The target is a small Trm112p-like protein, and the sequence used here may cover only one domain of it. The binder is a nanobody (VHH). Its site is a largely hydrophobic surface formed by a helix near the target's N terminus, the loop after that helix, and a second loop near the C terminus.

Target sequence: MINKDLLEIVACPETLQPLTEADGALIARVNAAIAGRTLTNVGGERVTEPIEGGLLREDGQIVYPIRDGIPVLLVDEGIAVPAA

Starting nanobody: EVQLVESGGGLVQPGGSLRLSCAASGRTSSIEIEAWYRQAPGKGRELVAGINSRGVTRYADSVKGRFTISRDNAKNTLYLQMNSLRPEDTAVYYCVAQATIYDSSGYPSRGIVLYWGQGTLVTVSS

Structure prediction before any mutation:
């Protein structure tokens, strides 16, 4: 779990928007897209490993992966939120 | 490690201007976002302005058009130009840096770290 006080301050490195923890339904959609080999990140790399969680940008368009308990807040590692 | 030192606070009349500075030292290449937060007496901290390494900025609605955030990369110094100051701008202003700690492979290893300065008091009063 990400410290909730930290989340009140932490922002998207690209747009400076606030972030919230992604819910399980969003994570399942992302992981389904990874399994279907249809997902590339903002940096143009195919995402091949499932994520255990994510930080959702306020506009709902980008999720930053959490891997091994560590949020990856790098612009190029952002994932466009797949359609529901 | 990143150290942040603010300066430039003081007493100013309504309508006046101040320029805050925040000098950064240490592993400053790890910084992704720099921001000013403020805390008025009896209130929580609030974002005033932020800037990233590409020059994208974000402002609280209460300061848009009056405050400007900027950065001098050569001096590792963050600025907040505050114009048209109002009594409600009275607060302690904090410089904040958001950084990622990387392992030797260049991937995040310990998550996000926030570094805070000591704060500088701005008082807007006649």
């Amino acid at each position: 779990m990400i410290n909730k006080d930290l989340l009140e301050i932490v922002a998207c490195p690209e747009t400076l928007q606030p972030l919230t923890e992604a819910d399980g339904a969003l994570i399942a959609r992302v992981n389904a897209a990874i399994a279907g080999r249809t997902l590339t990140n903002v940096g143009g790399e195919r995402v091949t490993e499932p994520i255990e969680g994510g930080l959702l940008r306020e506009d709902g368009q980008i999720v930053y992966p959490i891997r091994d308990g560590i949020p990856v807040l790098l612009v190029d590692e952002g994932i466009a939120v797949p359609a529901a | 490690e990143v150290q942040l030192v603010e300066s430039g606070g003081g007493l100013v009349q309504p309508g006046g201007s101040l320029r805050l500075s925040c000098a950064a030292s240490g592993r400053t290449s790890s910084i992704e976002i720099e921001a000013w937060y403020r805390q008025a007496p009896g209130k929580g901290r609030e974002l005033v302005a932020g800037i990233n390494s590409r020059g994208v900025t974000r402002y609280a609605d209460s300061v848009k058009g009056r405050f400007t955030i900027s950065r001098d990369n050569a001096k590792n110094t963050l600025y907040l130009q505050m114009n048209s100051l109002r009594p409600e701008d009275t607060a302690v202003y904090y410089c904040v840096a958001q950084a990622t700690i990387y392992d030797s492979s260049g991937y995040p290893s310990r998550g996000i770290v926030l570094y805070w300065g000591q704060g500088t008091l701005v008082t807007v009063s006649s």

Every structure here was computed rather than measured, and each effect on binding is a prediction drawn from how a structure model judged the interface. Numbering runs sequentially along each chain and follows no antibody scheme.

In the starting model, the nanobody's Tyr37, Leu114 and Trp116 gathered around Ile9 of the target helix. Binder residues Ile33, Asn52, Arg58 and Gln98 held the following loop, the last three through hydrogen bonds to its backbone. Tyr102, Pro108 and Ile112 of CDR3 reached target Leu73 or Leu74 in the second loop. Each variant was made from, and compared with, the best design up to that point, called the working design.

Changing Ile33 to Leu in CDR1 gave a variant that ranked far lower. The isoleucine had nestled against target Ala11, Pro13 and Leu16, and with leucine the nanobody could no longer be placed with confidence. The two side chains are equal in size and similarly hydrophobic, so the position of the branch probably mattered.

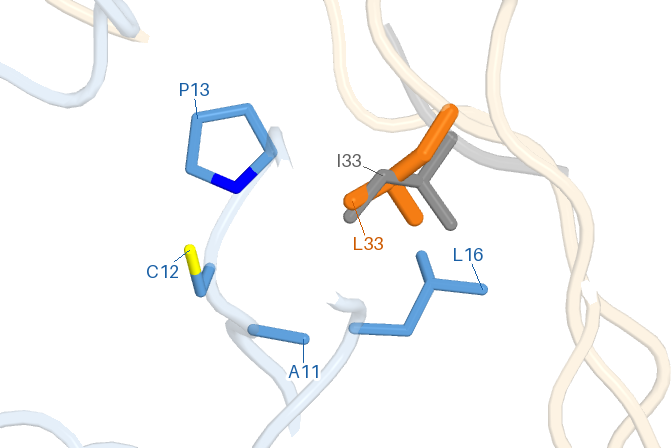
Ile33 to Leu beside target Ala11, Cys12, Pro13 and Leu16, with the old side chain in gray, the new one in orange and target residues in blue. Here and below, any dashes link polar atoms that lie close in one sampled model; some don't hold up in repeat predictions, and the text doesn't count them.

Arg58 to Ser, in CDR2, also ranked far lower. Arginine had lain along target Leu16 and Pro18 while hydrogen bonding to the Leu16 backbone. The variant had no reliable binding mode, plausibly because serine is too short to do either job.

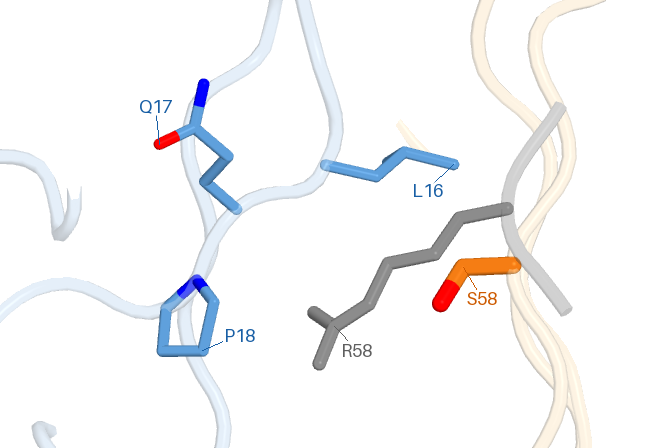
Arg58 to Ser, with target Leu16, Gln17 and Pro18.

Pairing Arg58 to Trp with Gln98 to Leu ranked well below the working design. Gln98, in CDR3, had touched target Val10 and bonded to the backbone of Ala11, so this variant replaced two of the groups holding the loop's main chain. Its modelled complex was uncertain, and the pair alone could not show which change was responsible.

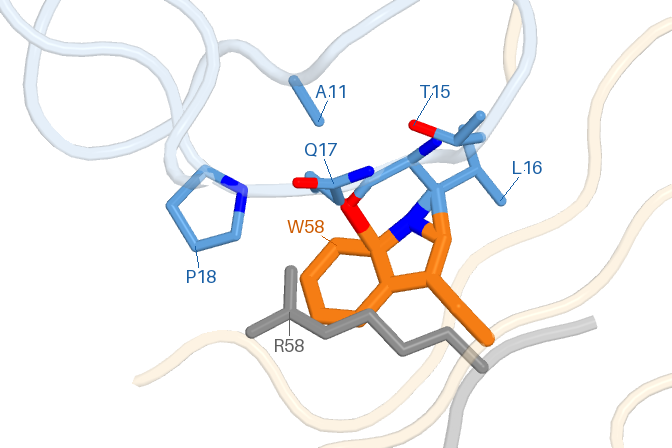
Arg58 to Trp near target Ala11, Thr15, Leu16, Gln17 and Pro18.

Gln98 to Leu on its own ranked far lower too. No dependable pose emerged, so this change was damaging even with the binder's Arg58 intact. Leucine could in principle cover target Val10, but it has no polar group to offer the Ala11 backbone.

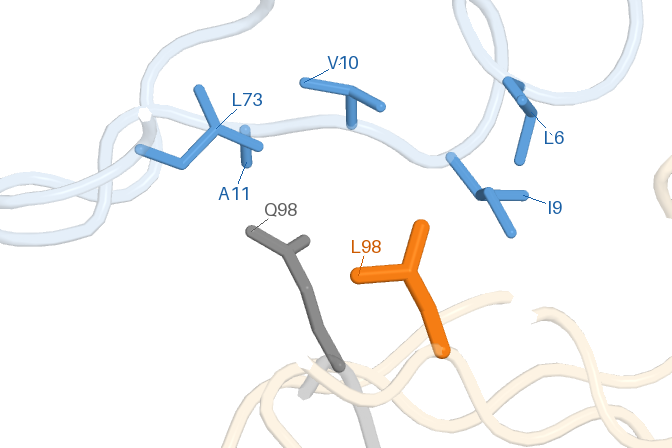
Gln98 to Leu among target Leu6, Ile9, Val10, Ala11 and Leu73.

With Gly50 to Phe in CDR2, the ranking fell steeply. Glycine had only grazed target Leu16, and the phenylalanine variant did not settle convincingly on the target. A glycine at an interface can look like a hole waiting to be filled, but there may have been no room here for a ring.

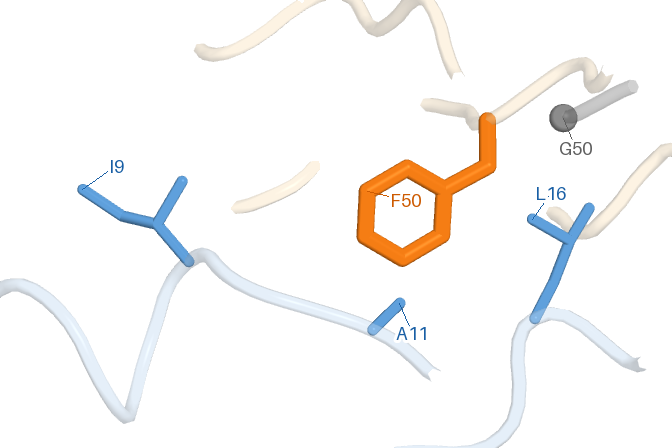
Gly50 to Phe, with target Ile9, Ala11 and Leu16.

A variant combining Arg58 to Met and Ile112 to Lys ranked much lower. Methionine cannot reproduce arginine's hydrogen bond to target Leu16, and lysine brings a charge to a spot where isoleucine had rested on target Val10 and Leu73. Either could explain why no trustworthy complex was modelled.

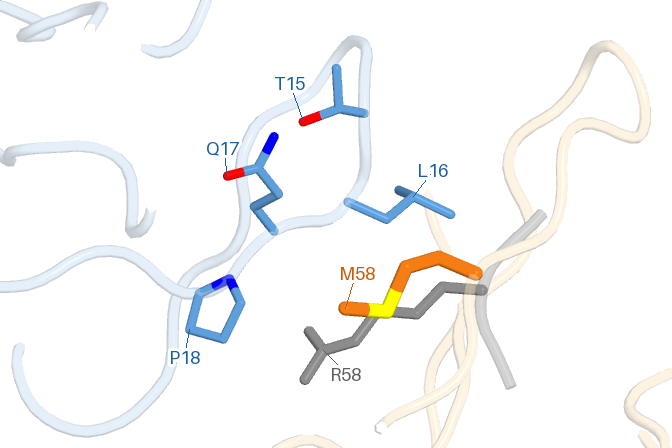
Arg58 to Met alongside target Thr15, Leu16, Gln17 and Pro18.

Gln98 to His together with Pro108 to Tyr came out far lower. Proline had leaned on target Leu74, and the new contacts were too uncertain to read. Histidine can form hydrogen bonds, though its ring may not present a polar atom to target Ala11 as glutamine did. The effects of the two changes could not be separated.

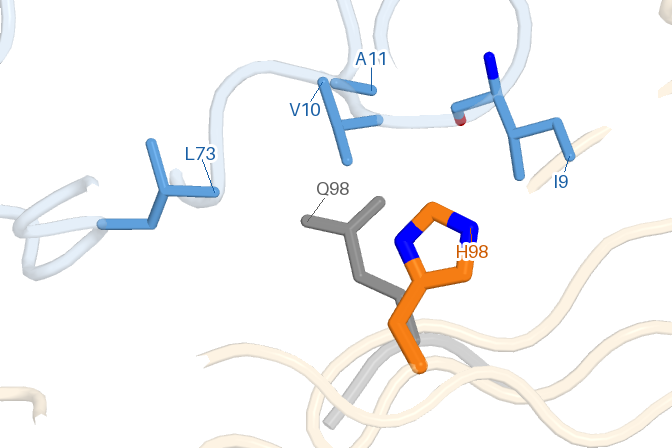
Gln98 to His, with target Ile9, Val10, Ala11 and Leu73.

Changing Gln98 to Met ranked far lower as well. Methionine roughly matches glutamine in length and flexibility, yet the nanobody lost its well-defined placement. That points to the amide, and its bond to the target's Ala11 backbone, as the likely important feature.

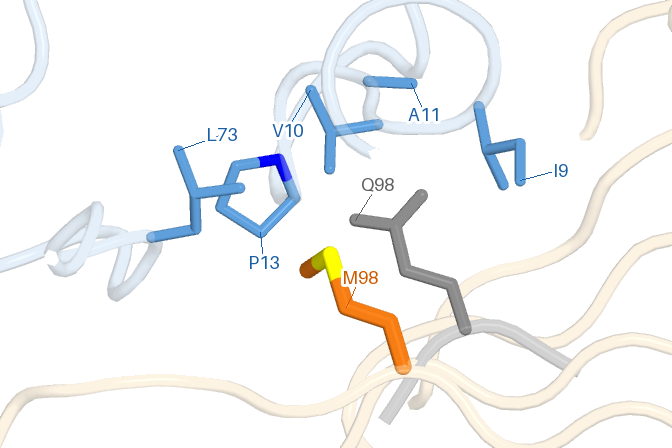
Gln98 to Met near target Ile9, Val10, Ala11, Pro13 and Leu73.

Ile33 to Met dropped the ranking a long way. The fit against target Ala11, Pro13 and Leu16 gave way to an unreliable model. Taken with the leucine result, this suggests that the patch suits isoleucine's compact, beta-branched shape, and that hydrophobicity alone is not enough.

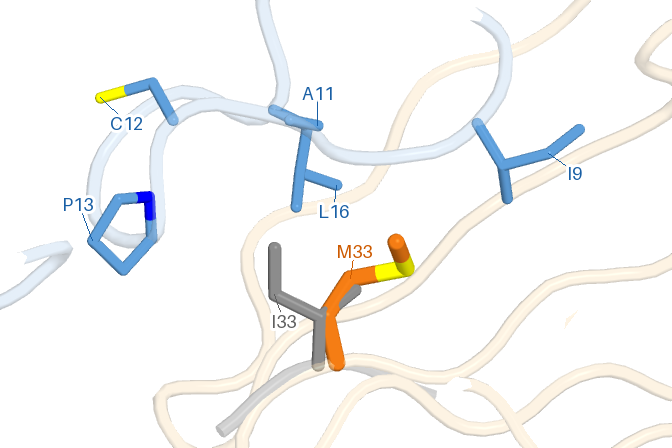
Ile33 to Met beside target Ile9, Ala11, Cys12, Pro13 and Leu16.

The CDR2 pair Val56 to Thr and Arg58 to Leu ranked lower, though less drastically than the preceding variants. Valine had brushed target Glu14, Thr15 and Leu16, and threonine stayed just as peripheral, skimming Glu14 and Leu16. The new leucine still met target Leu16 but gave up the backbone hydrogen bond and the contact with Pro18. Those losses are the likelier cause, although neither change was tested alone.

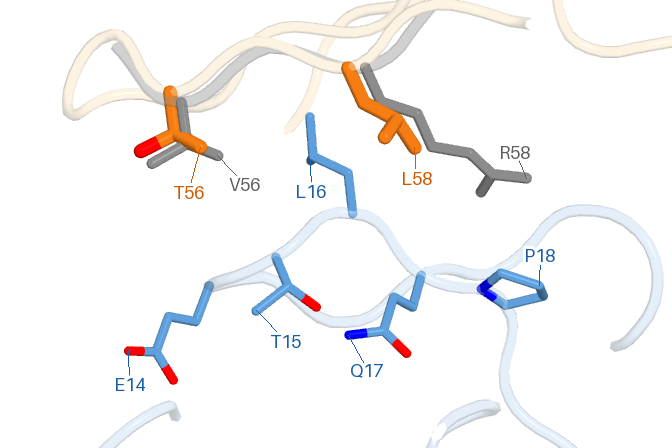
Val56 to Thr and Arg58 to Leu along the target loop from Glu14 to Pro18.

Ser109 to Pro, in CDR3, ranked higher and became the working design. Serine had scarcely reached target Ile70, whereas proline sat against Val72 and Leu74. Its nonpolar ring suits those side chains, and its restricted backbone may have steadied CDR3. The gain came despite losses nearby: the binder's Tyr102 and Pro108 came off target Leu74, and its Ile112 came off target Val10.

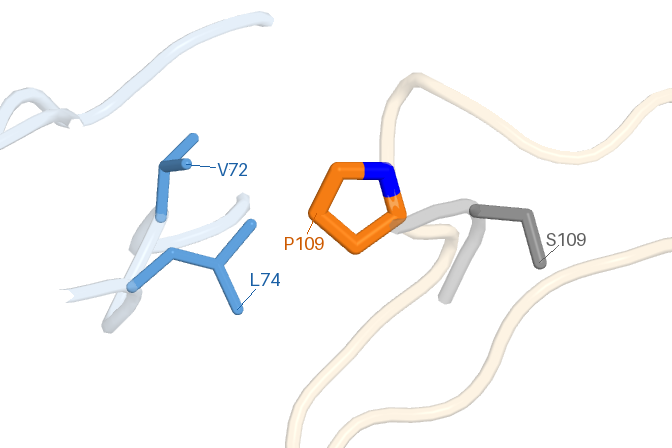
Ser109 to Pro with target Val72 and Leu74, the old binder overlaid on the new pose.

On that background, Thr100 to Ile in CDR3 ranked far lower. Threonine lay against target Leu74 in the working design, and isoleucine did the same, so the contacts do not explain the drop. Making a side chain more hydrophobic did not help simply because its neighbor was a leucine.

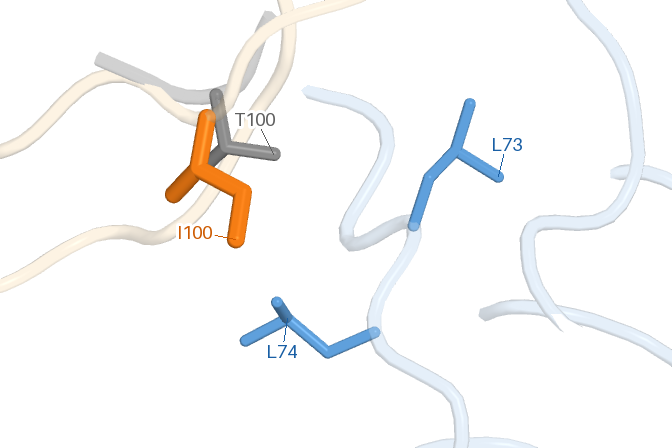
Thr100 to Ile next to target Leu73 and Leu74.

Arg110 to Tyr with Leu114 to Tyr placed far below the working design. Arginine had made only glancing contact with target Ile70, while leucine had covered Leu6 and Ile9 on the target helix. The variant yielded no credible complex. A bulky, polar-tipped ring may fit poorly against that helix, but the change at binder position 110 could also have contributed.

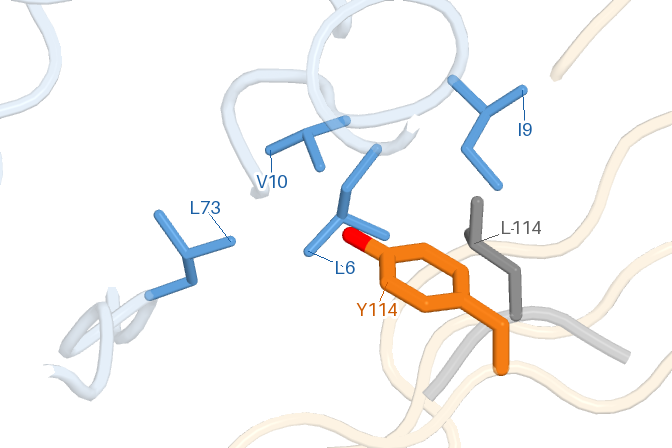
Leu114 to Tyr, with target Leu6, Ile9, Val10 and Leu73.

Ser53 to Thr with Pro108 to Arg ranked higher, and both changes were carried forward. Neither position, the first in CDR2 and the second in CDR3, touched the target consistently before or after, so direct contacts offer no explanation. An effect on loop shape is possible, and neither change can be credited individually.

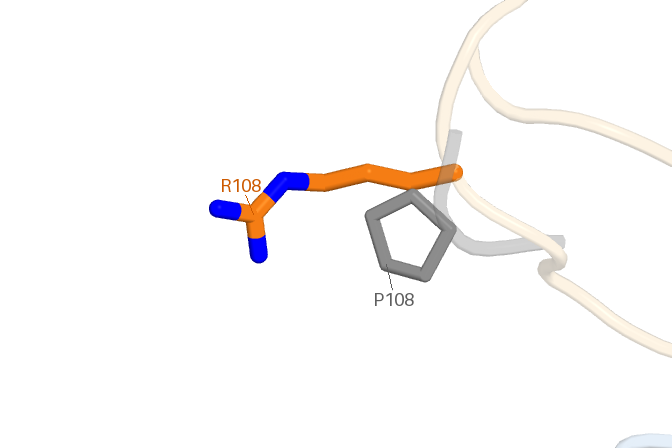
Pro108 to Arg, with no target residue close enough to be drawn.

Gln98 to Ala ranked much lower than this new working design. Trimming the side chain to a methyl removed the atoms that had met target Val10 and bonded to Ala11, and the pose became uncertain. Small and large nonpolar replacements thus fared alike, consistent with a need for the hydrogen bond.

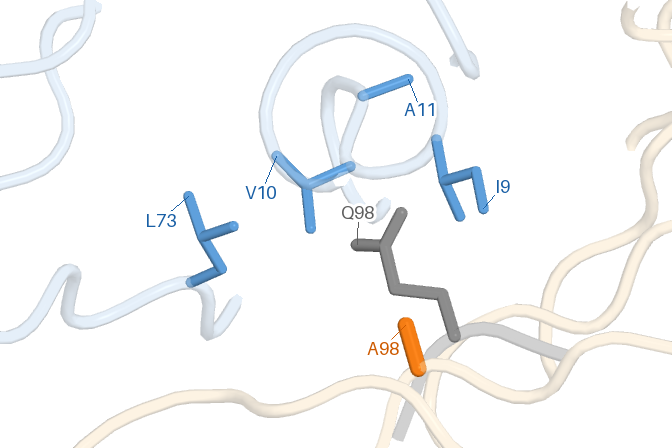
Gln98 to Ala near target Ile9, Val10, Ala11 and Leu73.

Changing Ile112 to Asn sent the ranking far lower. Isoleucine had been in contact with target Leu73, and no firm placement was found with asparagine. An amide is costly to bury without polar partners, which this hydrophobic part of the target probably could not supply.

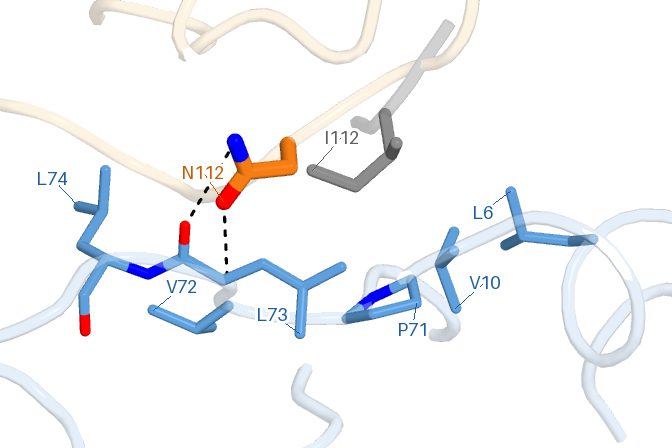
Ile112 to Asn among target Leu6, Val10, Pro71, Val72, Leu73 and Leu74.

Ile112 to Leu ranked higher and was kept in the working design. Where isoleucine had reached only target Leu73, leucine engaged Val10, Pro71 and Leu73, bridging the two target loops. The binder's Glu32 also gained contact with target Leu74, and its Leu114 with target Val10. Branching farther from the backbone seems to have put the hydrophobic bulk where this surface could use it.

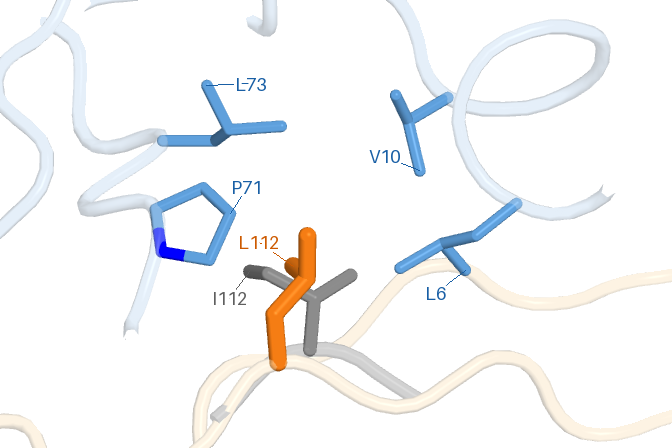
Ile112 to Leu, with target Leu6, Val10, Pro71 and Leu73.

A variant with Ile33 to Leu and Leu112 to Ile ranked lower. The binder's Leu33 kept target Ala11 and Leu16 but lost Pro13, and its Ile112 was again limited to target Leu73. A new salt bridge between binder Arg58 and target Glu58 evidently did not make up the difference. The result agreed with the earlier single changes, which had favored isoleucine at 33 and leucine at 112.

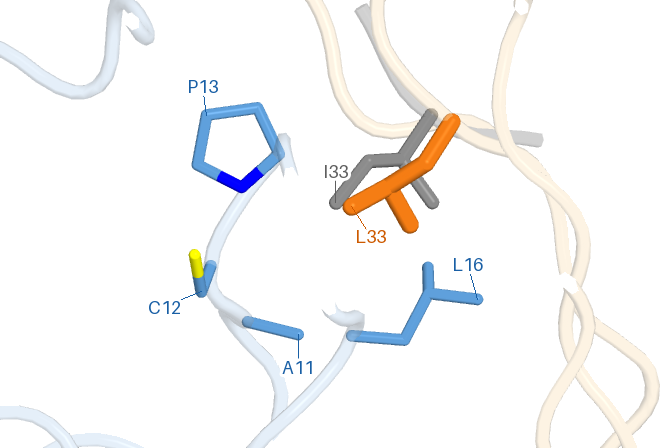
Ile33 to Leu against target Ala11, Cys12, Pro13 and Leu16.

Arg110 to Pro ranked far lower. Arginine had merely skirted target Ile70, while proline pressed on Leu74 and the surrounding interface shifted. Binder Val56, Pro109 and Leu112 picked up target Thr15, Arg67 and Leu6, respectively, but binder Glu32 lost both Pro13 and Leu74 on the target. Two consecutive prolines may have forced CDR3 into a less favorable shape, despite the added contacts.

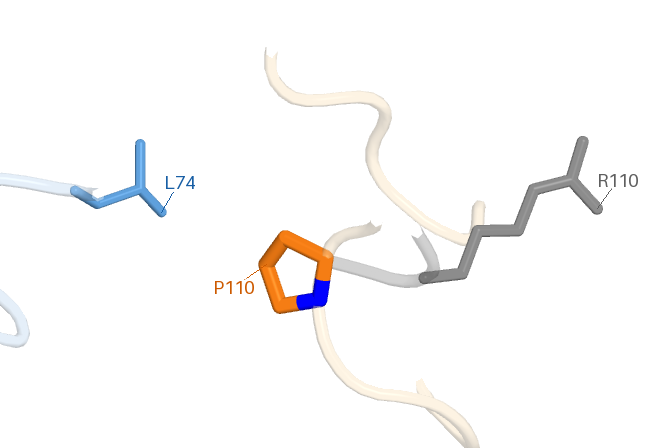
Arg110 to Pro with target Leu74, the old binder overlaid on the new pose.

The best design overall carried Ser53 to Thr, Pro108 to Arg, Ser109 to Pro and Ile112 to Leu. It ranked far higher than the start, and its interface was predicted with confidence.

Final nanobody: EVQLVESGGGLVQPGGSLRLSCAASGRTSSIEIEAWYRQAPGKGRELVAGINTRGVTRYADSVKGRFTISRDNAKNTLYLQMNSLRPEDTAVYYCVAQATIYDSSGYRPRGLVLYWGQGTLVTVSS

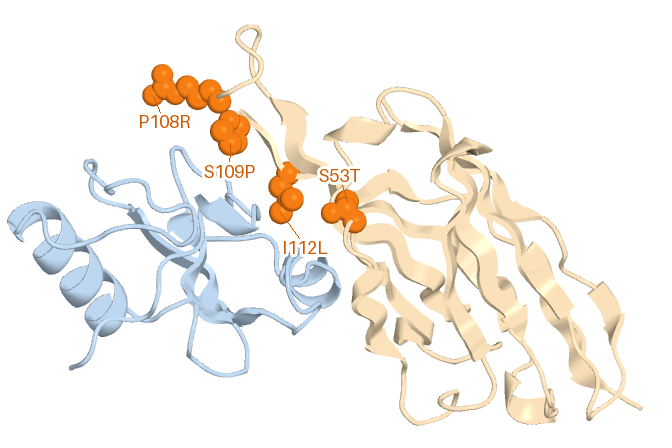
The whole final complex, with the target in pale blue, the binder in pale orange and the side chains that differ from the start as orange spheres.

For this target, the predictions favor a binder that combines hydrogen bonds to the first loop's backbone with closely fitted hydrophobic packing. The bonds come from the binder's Gln98 to target Ala11, Asn52 to target Pro13 and Glu14, and Arg58 to target Leu16. The favored packing residues are isoleucine at 33 against target Ala11, Pro13 and Leu16, proline at 109 against Val72, and leucine at 112 across Val10, Pro71 and Leu73. Around these, the binder's Tyr37, Leu114 and Trp116 cover target Ile9, while its Glu32, Thr100 and Tyr102 surround target Leu74. The roles of Glu32, Tyr37, Asn52, Tyr102 and Trp116 rest on modelled contacts alone, since none was varied.

The predictions argue against replacing the binder's Gln98 or Arg58, putting a large ring at Gly50, or placing a polar side chain at 112. They also disfavor isoleucine at 100 and proline at 110, even though both touched the target. Swaps that look conservative deserve the same caution, because the modelled interface preferred isoleucine over leucine at 33 and the reverse at 112.